Side-chain replacements in a minibinder against acireductone dioxygenase

The target was acireductone dioxygenase from Pezizomycotina.

Target sequence: MKAYFYDDLPGDQREPHDSGKAVDTDGLASIGVLYFHLPDVSSVDSLAASRGYRNRDEITVSPEKMGDAYEDKVKSFFSEHLHEDEEIRYIRDGHGYFDVRDRADRWVRIHLDKGDLIILPAGIYHRFTTDDSNYIQAMRLFKDEPKWTPLNRVPELEDNEHRKKYVDEFLEGCSRS

Starting binder sequence: NEEERRFRREFRRLSIEELKQALFAAMDTDESAAFNAAFLLYERKVRASGDKHALKVLRAFRKFYRQSRRGELPYMHI

All structures and all gains or losses in binding described here were computed, and none was checked by experiment.

1. The mutant F61Y added a hydroxyl to a ring in the binder's helix 4 that rested against target W148. It was a far poorer predicted binder than the starting sequence, which remained the working design. No reliable pose emerged, but the hydroxyl may have been hard to accommodate in a nonpolar contact.

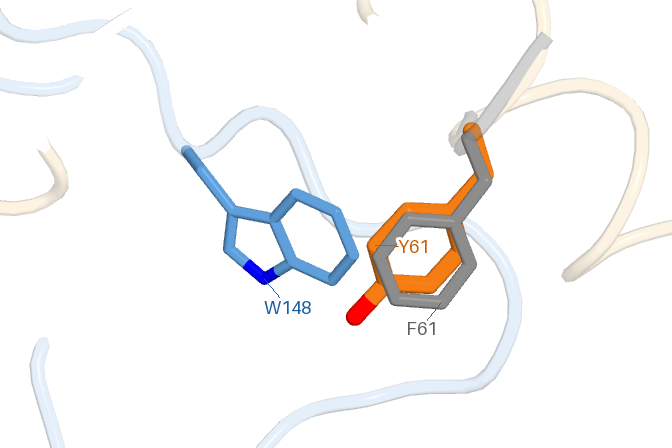
F61Y overlaid on the earlier pose beside target W148, with the old side chain gray, the new one orange and the target blue. The close-ups each come from a single predicted structure, whose polar contacts are dashed; a bond that most other predictions lack is treated as absent in the text.

2. D28H+H53F+I78L altered three regions. Binder D28, in helix 2, formed a salt bridge with target R140; H53, in helix 4, hydrogen-bonded to target D144; and the terminal I78 lay against target I59, F77 and F128. Binding was predicted to weaken greatly, and the mutant was dropped. Its placement was uncertain, and the lost polar pairings could not be separated from the reshaped terminus as causes.

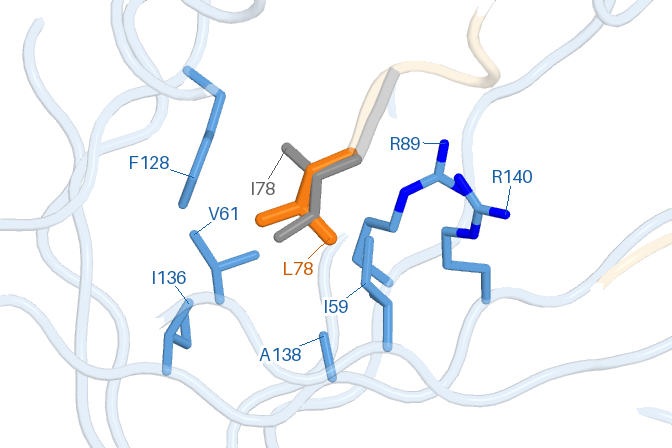
I78L among target I59, V61, R89, F128, I136, A138 and R140.

3. Y75S removed a ring in the binder's C-terminal loop that leaned on target S76. The mutant was superior by the score and became the working design. Serine made a hydrogen bond to target K73, and this polar edge of the site may suit a nonaromatic side chain better.

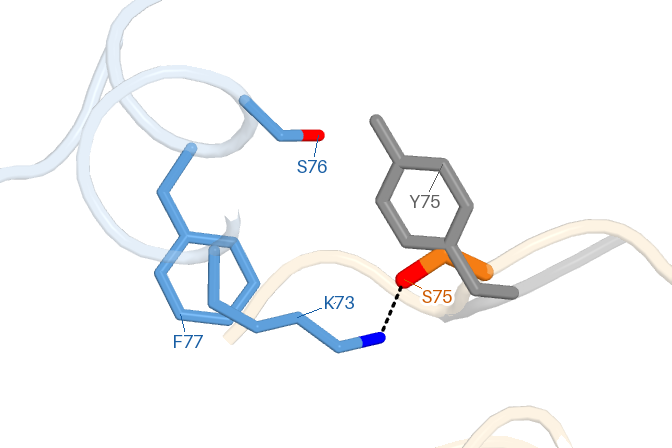
Y75S near target K73, S76 and F77.

4. In Q21L+H53N+V57A, the original Q21 of helix 2 hydrogen-bonded to the backbone of target R56, H53 bonded to target R54 and D144, and V57 of helix 4 touched D144. The result was far inferior by the score and was discarded. No dependable complex was obtained. Leucine cannot make glutamine's side-chain hydrogen bond, and the other replacements removed bulk, so any of them could have contributed.

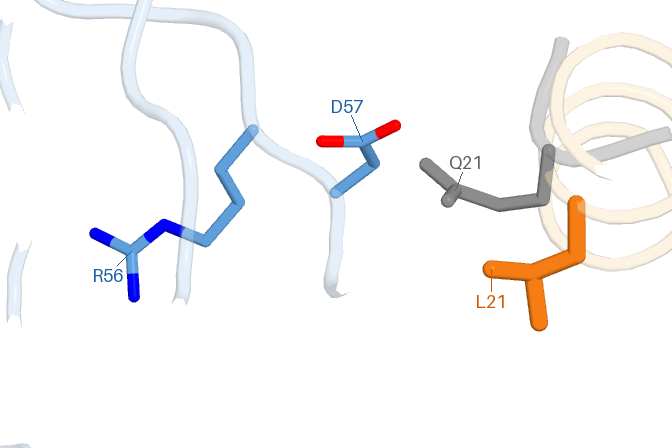
Q21L overlaid on the earlier pose, with target R56 and D57.

5. K20R+R59L+M76F replaced binder K20, hydrogen-bonded to target N55; R59, paired with target E145; and M76, lying against target R140, F142 and W148. This mutant was a much poorer predicted binder and was set aside. Its pose was unresolved, leaving the lost charge pair and the rigid ring at 76 as possible, untested causes.

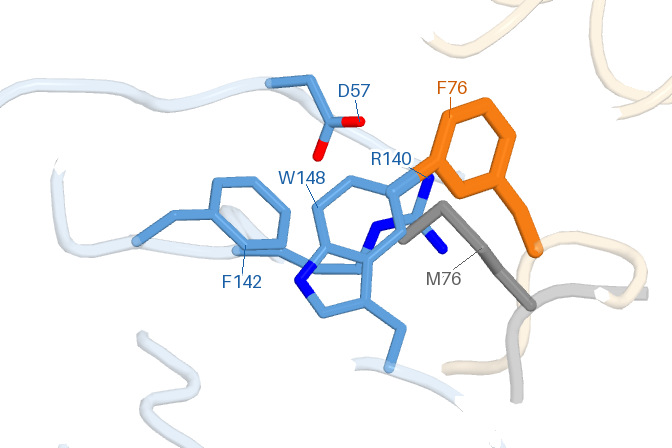
M76F with target D57, R140, F142 and W148.

6. V57L+K63R+Q67L lay wholly within helix 4. Binder V57 touched target D144 and shared a backbone hydrogen bond with it, whereas K63 and Q67 had no lasting contacts. The combination was predicted to strengthen binding and became the working design. L57 kept the backbone bond and reached target N55, P146 and W148. R63 paired with target E145 and bonded to the P146 backbone, binder K56 gained a salt bridge to D144, and L67 made no steady contact. Fuller packing and charge pairing were both plausible contributors.

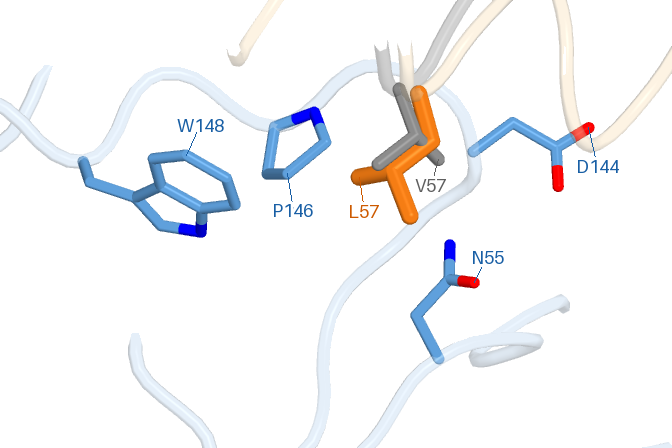
V57L with target N55, D144, P146 and W148.

7. F24M+K56H+S75Y changed binder F24, which met target D57, F142 and W148 from helix 2; K56, paired with target D144; and S75, now only grazing target K73 and P150. Predicted binding fell steeply, and the mutant was rejected. No trustworthy pose was found. Losing an aromatic face, losing a full positive charge and restoring the less favored tyrosine might each have mattered.

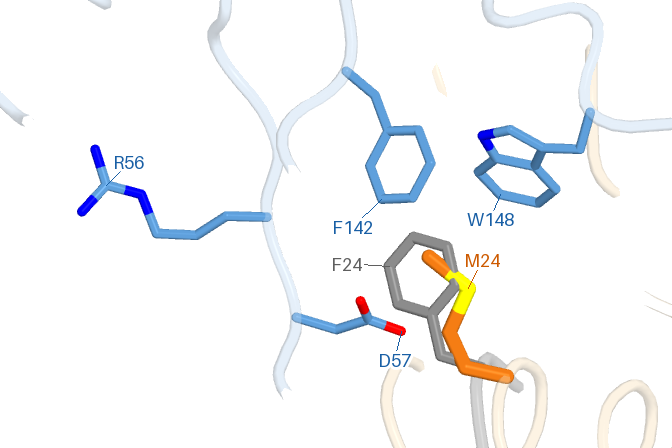
F24M with target R56, D57, F142 and W148.

8. S75K lengthened the binder loop residue that brushed target K73 and P150. The score was essentially unchanged, and the working design kept serine. Lysine only skimmed target S76 and P150, suggesting that serine's earlier advantage owed more to removing tyrosine than to a particular hydrogen bond.

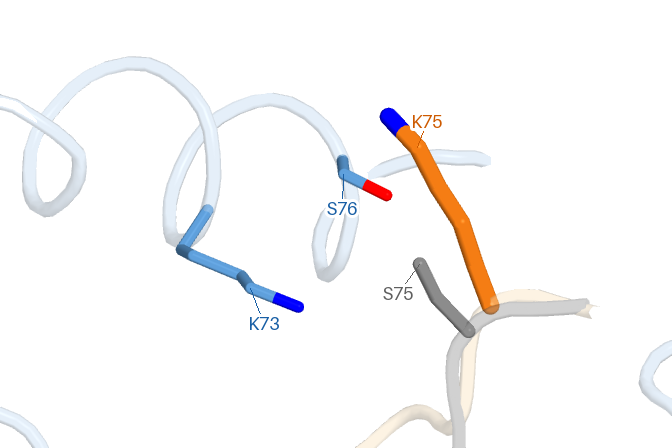
S75K near target K73 and S76.

9. M27F+D28V+K56H involved binder M27, which touched target W148 from helix 2, and D28 and K56, which formed salt bridges to target R140 and D144, respectively. The mutant proved far inferior by the score and was not kept. It could not be placed reliably; the loss of both charge pairs was one possible reason, and crowding at W148 another.

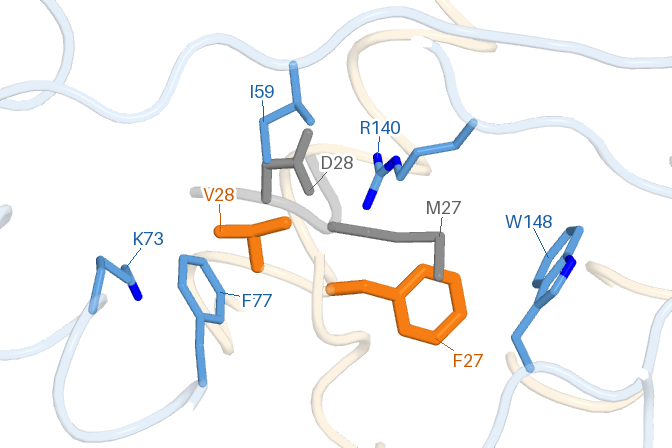
D28V and M27F with target I59, K73, F77, R140 and W148.

10. R13G+D30R+S75K affected three binder loop positions. R13 had no steady target contact, D30 formed a salt bridge with target K73, and S75 made only glancing contact. The mutant was a better predicted binder and became the working design. Neither G13 nor R30 engaged the target, and K75 hardly did. Binder H77 gained contact with target S79, and I78 with target F98, while M76 left target R140 and F142, and H77 lost its backbone bond to R140. These mixed changes did not clearly explain the gain, although S75K alone had been neutral.

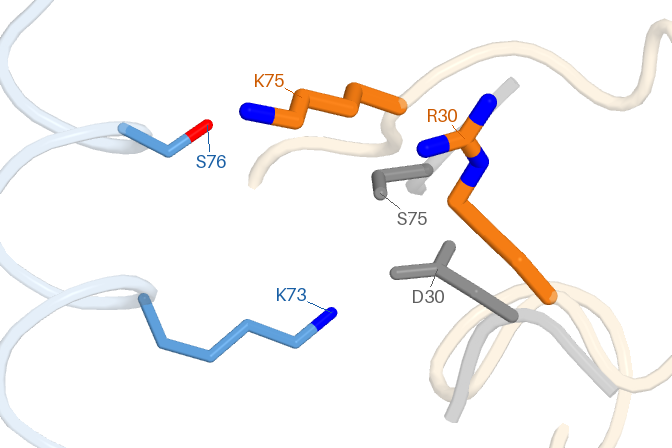
S75K and D30R with target K73 and S76.

11. L57S put a small polar residue in place of the binder leucine that packed against target N55, P146 and W148. Binding was predicted to weaken sharply, so leucine stayed. Serine kept the backbone bond to D144 and added hydrogen bonds to N55 and the D144 backbone, but the leucine's packing and the salt bridge from binder K56 disappeared. The new bonds apparently could not make up for the lost nonpolar surface.

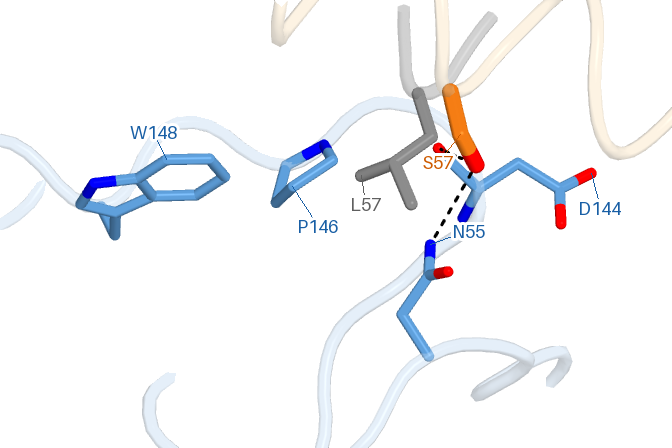
L57S with target N55, D144, P146 and W148.

12. R63N removed the binder arginine paired with target E145. The mutant scored about level with the working design, which retained arginine. Asparagine made no persistent contact, so the salt bridge appeared dispensable, perhaps because binder R59 also paired with E145.

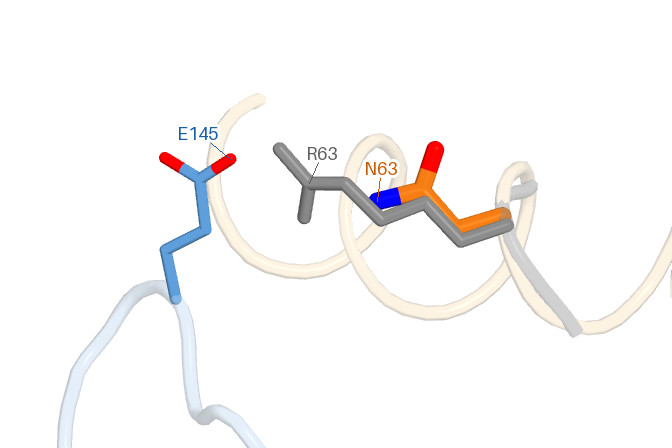
R63N beside target E145.

13. A60I enlarged a helix 4 residue nestled against target E145, P146 and W148. It gave a far poorer predicted binder and was discarded. Isoleucine touched only E145, while binder R59 lost its packing on that residue and R63 its salt bridge. The branched side chain was probably too large to let the helix sit closely.

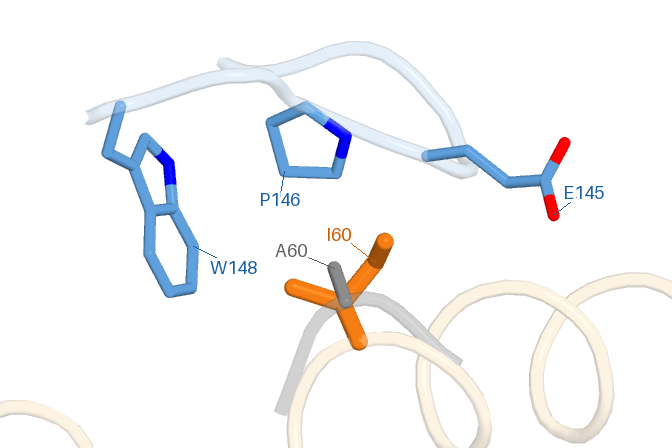
A60I with target E145, P146 and W148.

14. A60D introduced a carboxylate where the same binder alanine met target E145, P146 and W148. This mutant was greatly inferior by the score, and alanine was retained. Aspartate touched E145 and P146 but not W148, and the salt bridges from binder K56 and R63 were lost. As with isoleucine, added size was a likely problem, here perhaps compounded by repulsion from target D144 and E145.

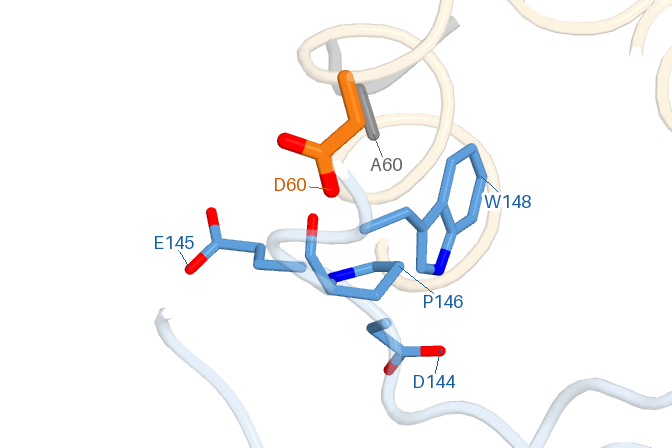
A60D with target D144, E145, P146 and W148.

15. L57V returned the starting residue to the binder position that reached target N55, P146 and W148. The replacement was predicted to weaken binding substantially and was not adopted. Valine touched only D144, keeping the backbone bond, and binder K56 again lost its salt bridge. Since valine is also nonpolar, leucine's advantage probably lay in its reach, supporting a role for V57L in mutant 6.

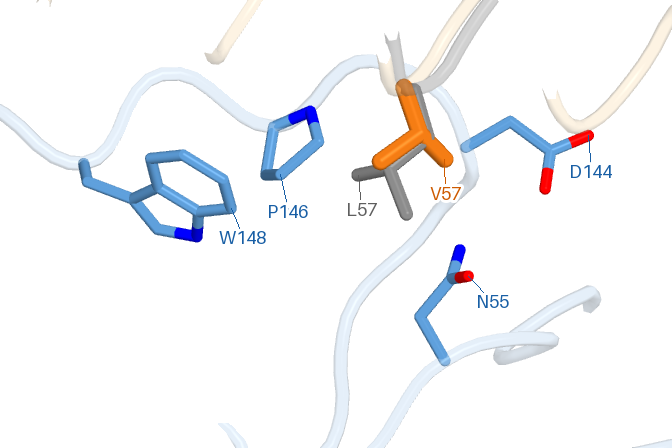
L57V with target N55, D144, P146 and W148.

The best design overall was mutant 10, which differed from the start by R13G+D30R+V57L+K63R+Q67L+Y75K. It was a far better predicted binder than the starting design, with a confidently modelled interface.

Final binder sequence: NEEERRFRREFRGLSIEELKQALFAAMDTRESAAFNAAFLLYERKVRASGDKHALKLLRAFRRFYRLSRRGELPKMHI

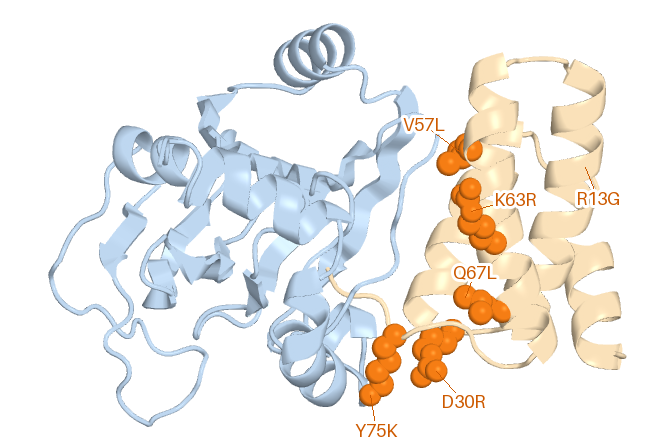
The final complex, with the target pale blue, the binder pale orange and the side chains that differ from the start as orange spheres.

The predictions favored a closely fitted nonpolar surface around target W148, supplied by binder F24, M27, L57, A60, F61, F64 and M76. Single replacements gave the clearest guidance: leucine rather than valine or serine at 57, a small alanine rather than isoleucine or aspartate at 60, and phenylalanine rather than tyrosine at 61.

Around this core, the favored design placed binder H53, K56 and R59 against acidic target D144 and E145, and binder D28 against target R140. Binder K20 and Q21 supplied hydrogen bonds, H77 lay against target F77 and H81, and I78 occupied a nonpolar pocket of target V61, F77, F98 and F128. Those of these residues that were replaced were changed only in combinations, so their individual importance remained uncertain, but the predictions favored keeping them. There was more freedom at binder 63, which accepted arginine or asparagine, and at 75, where serine and lysine scored alike and tyrosine was best avoided.